# Antibody design against a Duganella DUF1488 protein

The target was a DUF1488 family protein from Duganella, possibly a single domain of it.

Target sequence: MEQEHGVRNVNKSAFGDFIDFDLRVVDSWRQCRISGTALVMLGSPAKVSGLKAFELYEARIGQIAASLSTTRAGGGRLAIISSDI

Starting antibody Fv, numbered sequentially along each chain: VH: EVQLQESGPSLVKPSQTLSLTCSVTGDSISNRFWSWIRKFPGNKLEYMGYIYGADSTFYHPSLKSRISITRDTSKNQYYLQLNSVTTEDTATYYCARTVYGYWGQGTSVTVSS VL: DIVLTQSPATLSVTPGDSVSLSCRASQSVYNVLHWYQQKSHESPRLLIKYATTLVSGIPSRFSGSGSGTDFTLSINSVETEDFGMYFCQQLIFDPETFGGGTKLEIK

Modelled complex:
Amino acid sequence: MEQEHGVRNVNKSAFGDFIDFDLRVVDSWRQCRISGTALVMLGSPAKVSGLKAFELYEARIGQIAASLSTTRAGGGRLAIISSDI
Amino acid sequence: EVQLQESGPSLVKPSQTLSLTCSVTGDSISNRFWSWIRKFPGNKLEYMGYIYGADSTFYHPSLKSRISITRDTSKNQYYLQLNSVTTEDTATYYCARTVYGYWGQGTSVTVSS
Amino acid sequence: DIVLTQSPATLSVTPGDSVSLSCRASQSVYNVLHWYQQKSHESPRLLIKYATTLVSGIPSRFSGSGSGTDFTLSINSVETEDFGMYFCQQLIFDPETFGGGTKLEIK
């Protein structure tokens, strides 16, 4: 059965170079963020960044976030950094 | 289900301004990239530009002096304004979210005296 | 601008034939290339995303291959509903650009 990776509320973070978003997890939404360096790595070698990179790779970001959410339980915002790529 | 629909005039006189509306349902237009694309007679497609947020825009360099893309989040609509049109602007105009392949049905615009 | 050159411009086939449509980019667009079908009086229909990924609901007779500058859309056993225009699109560089299209028509 295919797992849905719903993503919403995509915004530049007030802090650093992160992009914030929410991830659909079963019956709820998990707050997440992805670093600018992780976004550049996802697009490598294309060197896209920022909200454009998020737009292009949203499905892959959702998959990574979903995978990490199963091992990083907690109330805090799930951060995806370059080492997670 | 995200749906897009274009609306506006089908006939515009040369030198006038073409104004089109894209109405979006099924998702908020906030925090997403929304595009305008046109198809000329002869099946040539041209990417015109996008809007993201309130004031982040990109316009095709050949159109930059004449084009404006704006939005109204309270109506969940975004808009194309193309100034000083000529017969070469005769085309079918589409609003789209291209990363996901979501396109409106298109609206045919003829520029003619 | 990135130029996408599609060939052939027109491809005349009989239903049941298998065909390949070419899209070549003037510089690498990596895998960020979509394939569309457009029938008369309809909006474009996304068939293949990111060069090789079949879109949900699209028949499995469609497939995509390639990366960088050389891309192919293949249709195994063309059906009557497949006749129409096919476009490639690169989305990684602004402005996004489209190929000139291939018309698939009945022989």
């Amino acid at each position: 059965m295919e797992q849905e990776h719903g993503v919403r509320n995509v915004n530049k973070s007030a802090f650093g170079d992160f992009i914030d978003f929410d991830l659909r997890v079963v019956d709820s939404w998990r707050q997440c963020r992805i670093s600018g360096t992780a976004l550049v790595m996802l697009g490598s070698p294309a060197k896209v960044s920022g909200l454009k990179a998020f737009e292009l790779y949203e499905a892959r970001i959702g998959q990574i976030a979903a995978s990490l959410s199963t091992t990083r339980a907690g109330g805090g915002r799930l951060a995806i950094i370059s080492s997670d790529i | 289900e995200v749906q897009l629909q274009e609306s506006g005039p089908s006939l515009v006189k040369p030198s006038q301004t073409l104004s089109l509306t894209c109405s979006v349902t099924g998702d908020s237009i906030s925090n997403r990239f929304w595009s305008w694309i046109r198809k000329f007679p002869g099946n040539k497609l041209e990417y015109m530009g996008y809007i993201y947020g309130a004031d982040s825009t990109f316009y095709h360099p050949s159109l930059k002096s004449r084009i404006s893309i704006t939005r109204d989040t309270s109506k969940n609509q975004y808009y194309l304004q193309l100034n000083s049109v000529t017969t070469e602007d005769t085309a079918t105009y589409y609003c789209a979210r291209t990363v996901y392949g979501y396109w409106g049905q298109g609206t045919s615009v003829t520029v003619s005296s | 601008d990135i130029v996408l050159t599609q060939s052939p411009a027109t491809l005349s086939v009989t239903p049941g034939d298998s065909v390949s449509l070419s899209c070549r980019a003037s510089q690498s667009v990596y895998n960020v290339l979509h394939w569309y079908q457009q029938k008369s009086h309809e909006s474009p229909r996304l068939l293949i995303k990111y060069a090789t990924t079949l879109v949900s609901g699209i028949p499995s007779r469609f497939s995509g291959s390639g990366s960088g500058t050389d891309f192919t859309l293949s249709i195994n056993s063309v059906e009557t509903e497949d006749f129409g225009m096919y476009f490639c699109q690169q989305l990684i560089f602004d402005p996004e650009t489209f190929g000139g299209g291939t018309k698939l028509e009945i022989k």

All structures and binding effects here were computed rather than measured, and may be mistaken.

## 1. Heavy-chain R32N and light-chain I92F

The first round combined heavy-chain R32N in CDR-H1 with light-chain I92F in CDR-L3, and predicted binding was greatly reduced. Arg32 had formed a salt bridge with target Glu58 and a hydrogen bond to the backbone of target Val7, while Ile92 had rested against target Ala46 and Val48. The variant could not be placed reliably, but a short, neutral asparagine would be unlikely to replace both arginine contacts. The starting design remained the incumbent, the best so far.

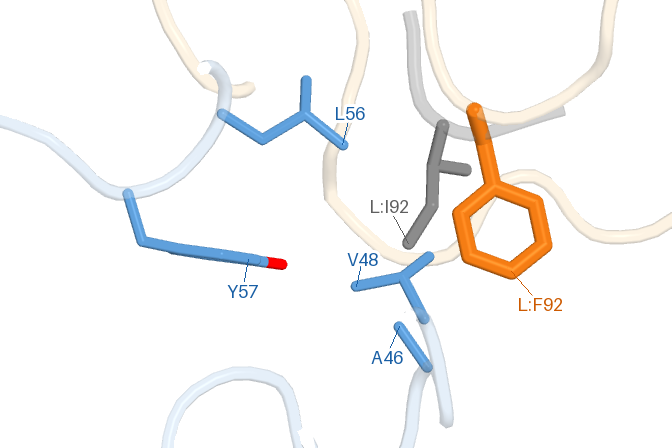
Light-chain I92F near target Ala46, Val48, Leu56 and Tyr57, with the old side chain gray, the new one orange and the target blue. Throughout, dashed lines are the polar contacts of just the one model drawn; the description keeps to bonds found in a majority of the models.

## 2. Heavy-chain F33R and R97N

Heavy-chain F33R in CDR-H1 and R97N in CDR-H3 left predicted binding essentially unchanged, and were not kept. Arg97's salt bridges to target Glu55 and Glu58 vanished, but the new Arg33 paired with Glu55, perhaps compensating. It also gave up Phe33's packing on target Leu51 and brought a positive charge near target Lys52, which lost its bridge to light-chain Glu96.

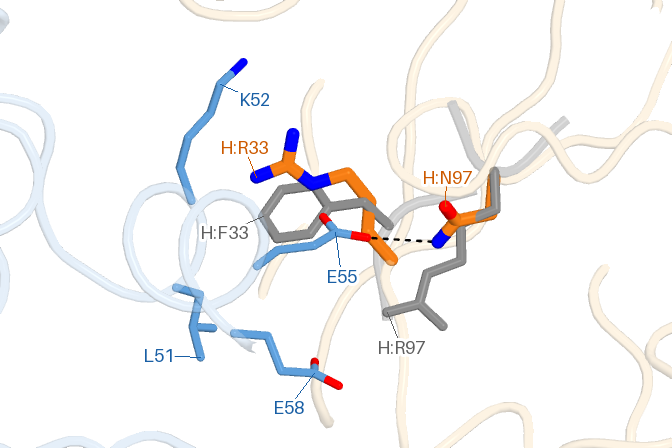
Heavy-chain F33R and R97N with target Leu51, Lys52, Glu55 and Glu58.

## 3. Heavy-chain Y100E and G101P

With heavy-chain Y100E and G101P, both in CDR-H3, the design ranked far lower. Tyr100 had only grazed target Glu55 and Glu58, and Gly101 had made no lasting contact. No dependable pose emerged. Glutamate may have been repelled by the acidic pair, and proline may have distorted the loop.

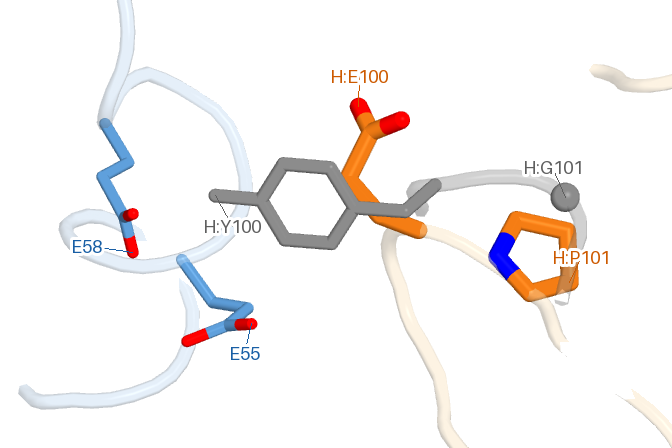
Heavy-chain Y100E and G101P beside target Glu55 and Glu58.

## 4. Heavy-chain N31S and Y100E

Pairing heavy-chain Y100E with N31S in CDR-H1 was predicted to be harmful. Asn31 had lain against target Val10, which a smaller serine might not reach, although the pose was too uncertain to tell. A second loss involving Glu100 was consistent with charge repulsion without isolating it.

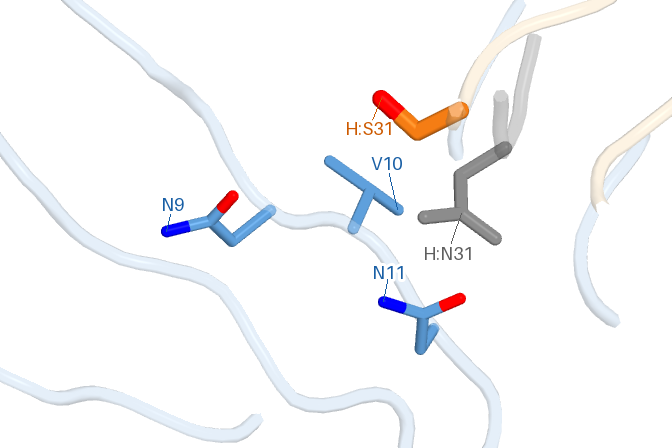
Heavy-chain N31S near target Asn9, Val10 and Asn11.

## 5. Heavy-chain Y52F and R97L

Computed binding went down sharply with heavy-chain Y52F in CDR-H2 and R97L, and no reliable pose was found. Phenylalanine retained the ring that Tyr52 had set against target Leu51, whereas leucine could not form Arg97's salt bridges. The lost charge seemed the likelier cause, since no new arginine stood in for it as in round 2.

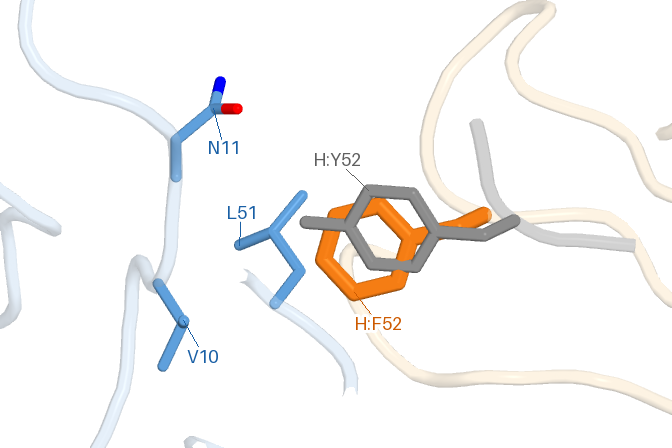
Heavy-chain Y52F with target Val10, Asn11 and Leu51.

## 6. Heavy-chain R32N and light-chain L91S

Heavy-chain R32N, now with light-chain L91S in CDR-L3, ranked far below the incumbent. Leu91 had merely brushed target Lys52 and Leu56, and the variant's placement was uncertain. Two large losses sharing R32N suggested that Arg32's reach and charge mattered, though it was never changed alone.

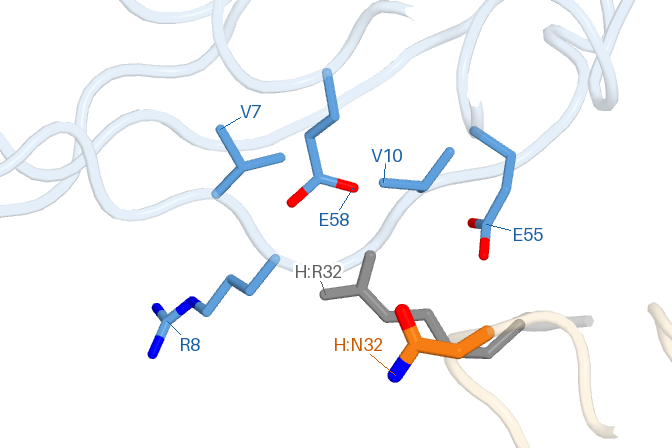
Heavy-chain R32N, laid onto the earlier design's pose, near target Val7, Glu55 and Glu58.

## 7. Heavy-chain R97D and Y100A

Heavy-chain R97D and Y100A were together predicted to be very harmful. Aspartate reversed the charge facing target Glu55 and Glu58, while alanine removed the ring next to them. Repulsion in place of two salt bridges was a plausible cause, but there was no trustworthy pose to confirm it.

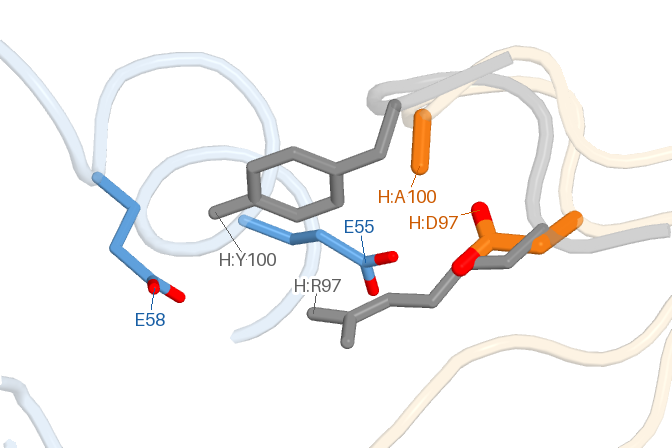
Heavy-chain R97D and Y100A beside target Glu55 and Glu58.

## 8. Heavy-chain D27Y and Y100L

Heavy-chain D27Y in CDR-H1 and Y100L improved predicted binding, and the variant became the incumbent. Asp27 had had no stable partner, whereas Tyr27 lightly touched target Met1 and Glu2. Leu100 grazed target His5 instead of the helix glutamates. Heavy-chain Asn31 gained a hydrogen bond to the backbone of target Val10, while heavy-chain Arg97 lost its bridge to target Glu58. Removing a negative charge near the target's acidic N-terminus may have helped, but these faint contacts did not settle the cause.

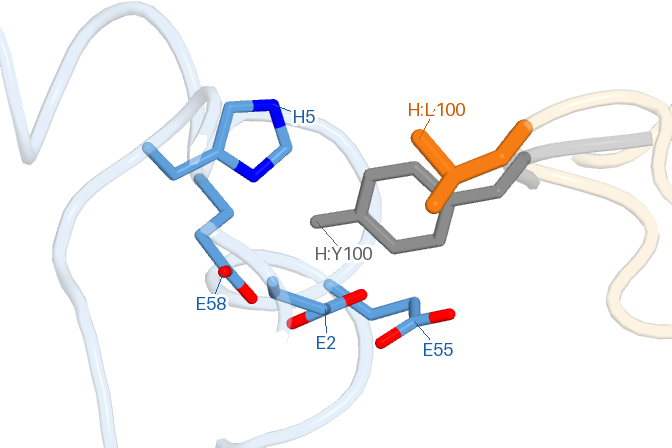
Heavy-chain Y100L with target Glu2, His5, Glu55 and Glu58.

## 9. Light-chain Y30N and F93Q

The design carrying light-chain Y30N in CDR-L1 and F93Q in CDR-L3 ranked higher, and both changes were carried forward. Tyr30 had leaned on target Pro45 and Ala46. Asn30 stayed against Ala46 and formed hydrogen bonds to target Tyr57 and the backbones of target Gly43 and Ala46. A small amide suits exposed loop backbone, and neither residue at position 93 held a contact, so Asn30 was the likelier contributor. The gain came despite lost hydrogen bonds from heavy-chain Asn31 and light-chain Leu91.

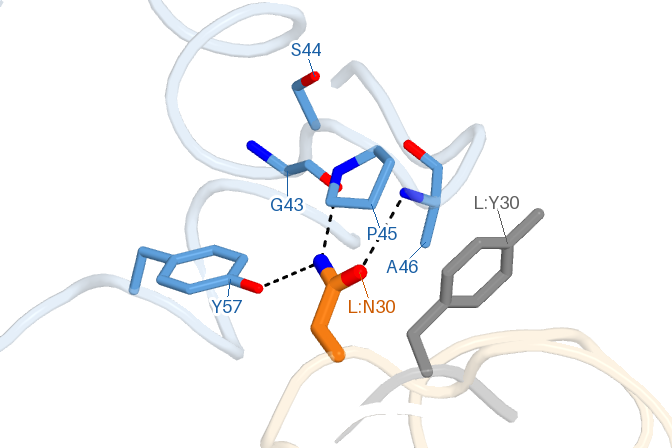
Light-chain Y30N near target Gly43, Pro45, Ala46 and Tyr57.

## 10. Heavy-chain G26M and light-chain I92Y

Computed binding went down when heavy-chain G26M in CDR-H1 was combined with light-chain I92Y. Position 26 engaged the target neither before nor after. Tyr92 met target Pro45 instead of Ala46 and Val48, and light-chain Asn30 lost its hydrogen bonds to target Ala46 and Tyr57. The larger ring may have disturbed the fit along this loop, outweighing contacts gained elsewhere.

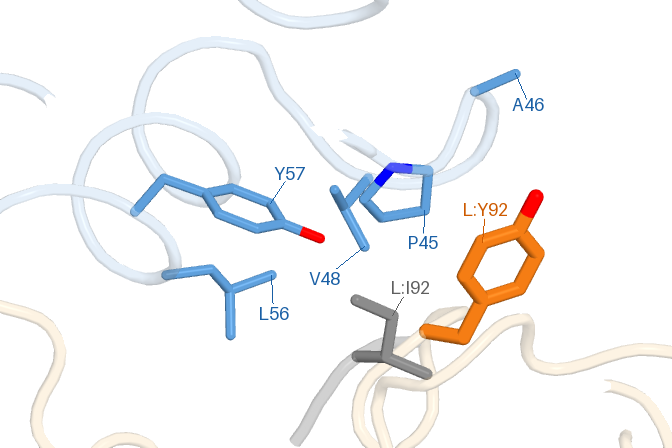
Light-chain I92Y with target Pro45, Ala46 and Val48.

## 11. Light-chain N30W and K49Q

Light-chain N30W and the framework change K49Q greatly reduced predicted binding. Trp30 covered target Pro45 and Ala46, much as the original tyrosine had, but made none of Asn30's hydrogen bonds, and light-chain Ile92 lost contact with Ala46. Gln49 just reached target Met1, where Lys49 had had no steady partner. Bulk at position 30 seemed unfavorable, although losing a positive charge may also have contributed.

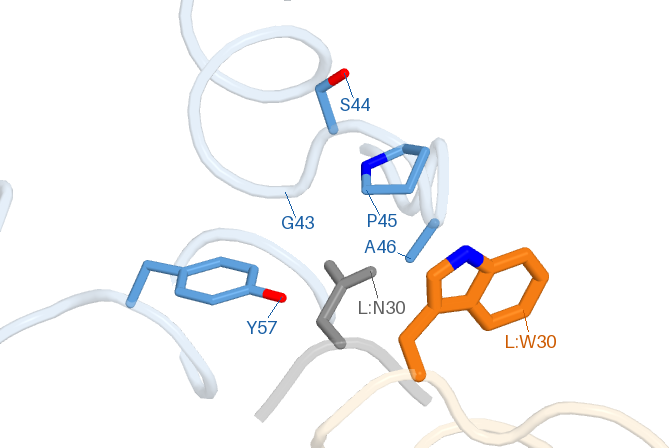
Light-chain N30W near target Gly43, Pro45, Ala46 and Tyr57.

## 12. Heavy-chain F33H and light-chain Y50R

The variant with heavy-chain F33H and light-chain Y50R in CDR-L2 ranked lower. His33 preserved Phe33's packing on target Leu51, Lys52 and Glu55 and added hydrogen bonds to Glu55. Arg50 kept Tyr50's bond to the backbone of target Leu56 and also lay against Leu56 and Tyr57. The pose moved, however, and light-chain Asn30 lost its hydrogen bonds. More polar side chains may have suited these partly hydrophobic surfaces poorly, but the contacts gave no clear explanation.

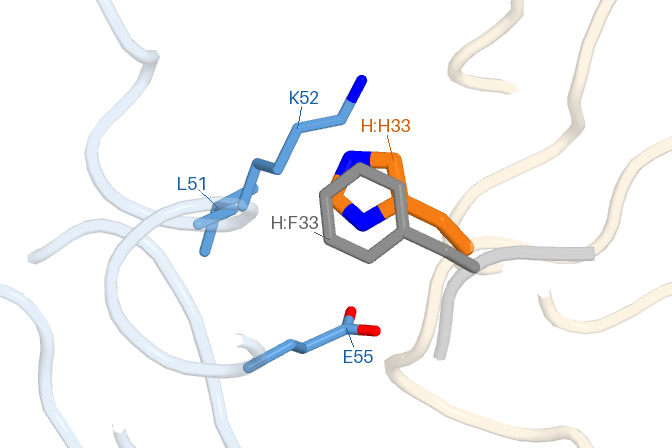
Heavy-chain F33H with target Leu51, Lys52 and Glu55.

## 13. Heavy-chain G26M and light-chain Y50M

Heavy-chain G26M with light-chain Y50M was predicted to be helpful, and this design replaced the incumbent. Met50 traded tyrosine's hydrogen bond for packing against target Leu56, a natural match for a flexible, nonpolar side chain. Met26 skimmed target Met1 and Glu2, which glycine had not engaged. In the shifted pose, heavy-chain Tyr27 settled against target Glu2 and Gln3, and heavy-chain Ser28 formed a backbone-to-backbone hydrogen bond with Glu2. Light-chain Asn30 again lost its hydrogen bonds, so these were evidently dispensable in this pose. Neither change could be credited alone.

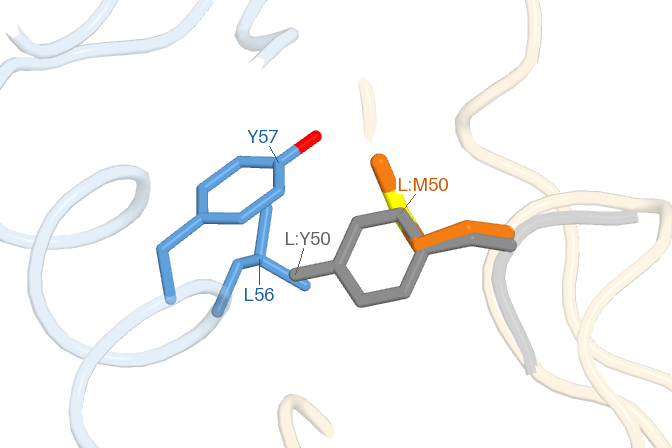
Light-chain Y50M near target Leu56 and Tyr57, with the old binder laid onto the new pose.

## 14. Heavy-chain S28H and F33M

Predicted binding was much reduced by heavy-chain S28H in CDR-H1 together with F33M. Ser28 had been hydrogen-bonded to target Glu2 and Gln3, whereas His28 held no contact. Met33 stayed on target Lys52 and Glu55 but left Leu51. The binder shifted, and heavy-chain Tyr27 parted from target Gln3, suggesting a looser hold on both the N-terminus and the helix.

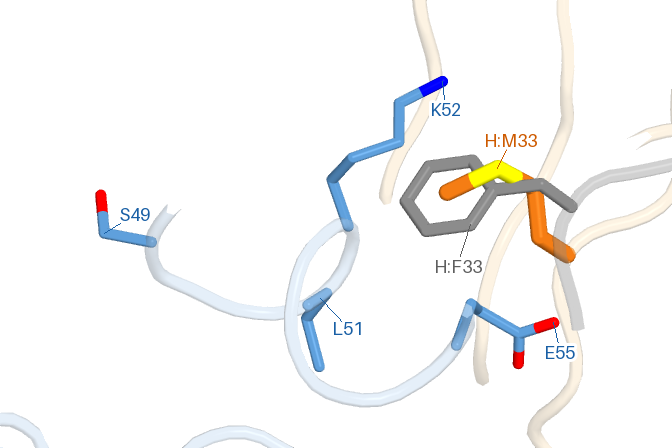
Heavy-chain F33M with target Leu51, Lys52 and Glu55.

## 15. Heavy-chain S28W and light-chain E96W

Introducing heavy-chain S28W and light-chain E96W in CDR-L3 sent computed binding down. Trp28 kept the backbone bond to target Glu2 and spread across Met1, Glu2 and Gln3, but lacked serine's hydrogen bond to Gln3. Trp96 lay against target Lys52 in place of a salt bridge, and heavy-chain Val99 lost contact with that lysine. The added surface apparently did not repay the lost polar pairings.

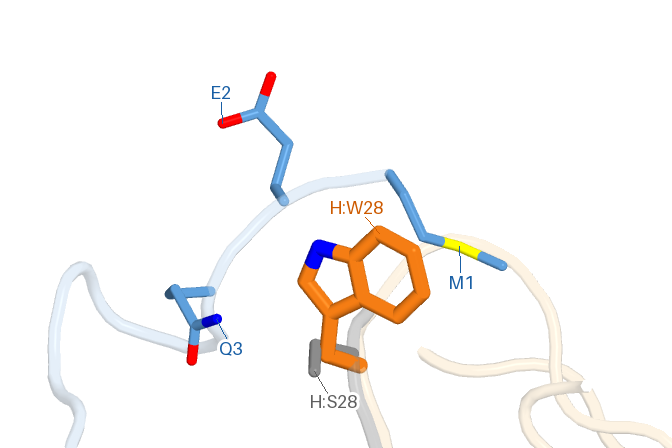
Heavy-chain S28W beside target Met1, Glu2 and Gln3.

## 16. Heavy-chain R97Y and light-chain I92R

Heavy-chain R97Y with light-chain I92R ranked far lower. In the incumbent, Arg97 had bridged target Glu4 and Glu55. Tyr97 touched target Met1 and hydrogen-bonded to Glu55, but offered no charge. Ile92 had rested on target Lys47, whereas Arg92 lay on Pro45, possibly avoiding the like charge. The pose shifted, and heavy-chain Tyr27 and Ser28 lost contacts with the target's N-terminus.

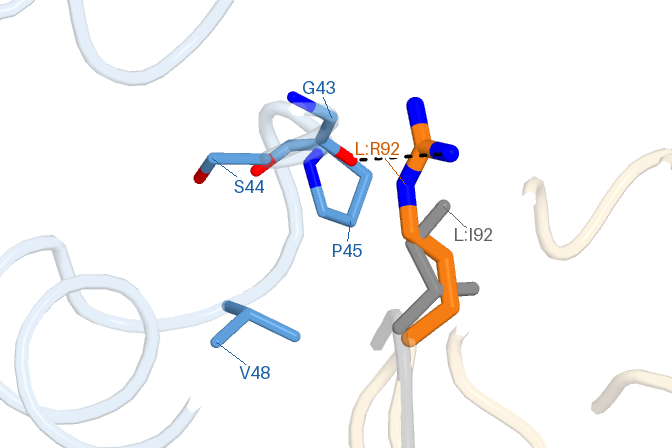
Light-chain I92R near target Gly43, Ser44, Pro45 and Val48, with the old binder laid onto the new pose.

## What the predictions favored

The best design came from round 13 and ranked far higher than the start, with a confidently predicted interface. It carried heavy-chain G26M, D27Y and Y100L and light-chain Y30N, Y50M and F93Q.

Final sequence: VH: EVQLQESGPSLVKPSQTLSLTCSVTMYSISNRFWSWIRKFPGNKLEYMGYIYGADSTFYHPSLKSRISITRDTSKNQYYLQLNSVTTEDTATYYCARTVLGYWGQGTSVTVSS VL: DIVLTQSPATLSVTPGDSVSLSCRASQSVNNVLHWYQQKSHESPRLLIKMATTLVSGIPSRFSGSGSGTDFTLSINSVETEDFGMYFCQQLIQDPETFGGGTKLEIK

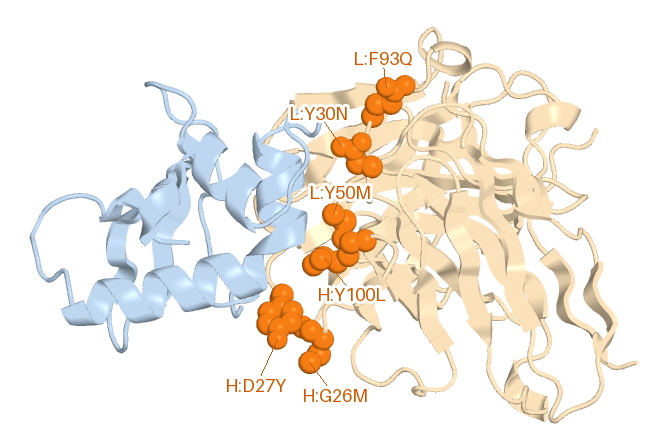
The final complex, with the target pale blue, the binder pale orange and side chains that differ from the start as orange spheres.

The predictions favored complementary charges at the core. Heavy-chain Arg32 paired with target Glu4 and Glu58, heavy-chain Arg97 with target Glu4 and Glu55, and light-chain Asp94 and Glu96 with target Lys52. Nonpolar packing surrounded these pairs, with heavy-chain Phe33 and Tyr52 on target Leu51, and heavy-chain Val99 and light-chain Met50 on target Leu56.

At the edges, the models preferred heavy-chain Tyr27 and a small, polar Ser28 along the target's N-terminus, with heavy-chain Asn31 hydrogen-bonded to target Val10 and Asn11. The target loop around Pro45 and Lys47 suited compact partners, light-chain Asn30 and Ile92.

Because changes came in pairs, individual preferences remained inferences. The predictions argued against removing either core arginine without a replacement charge, placing acids at heavy-chain 97 or 100, and putting bulky side chains at heavy-chain 28 or light-chain 30, 92 and 96.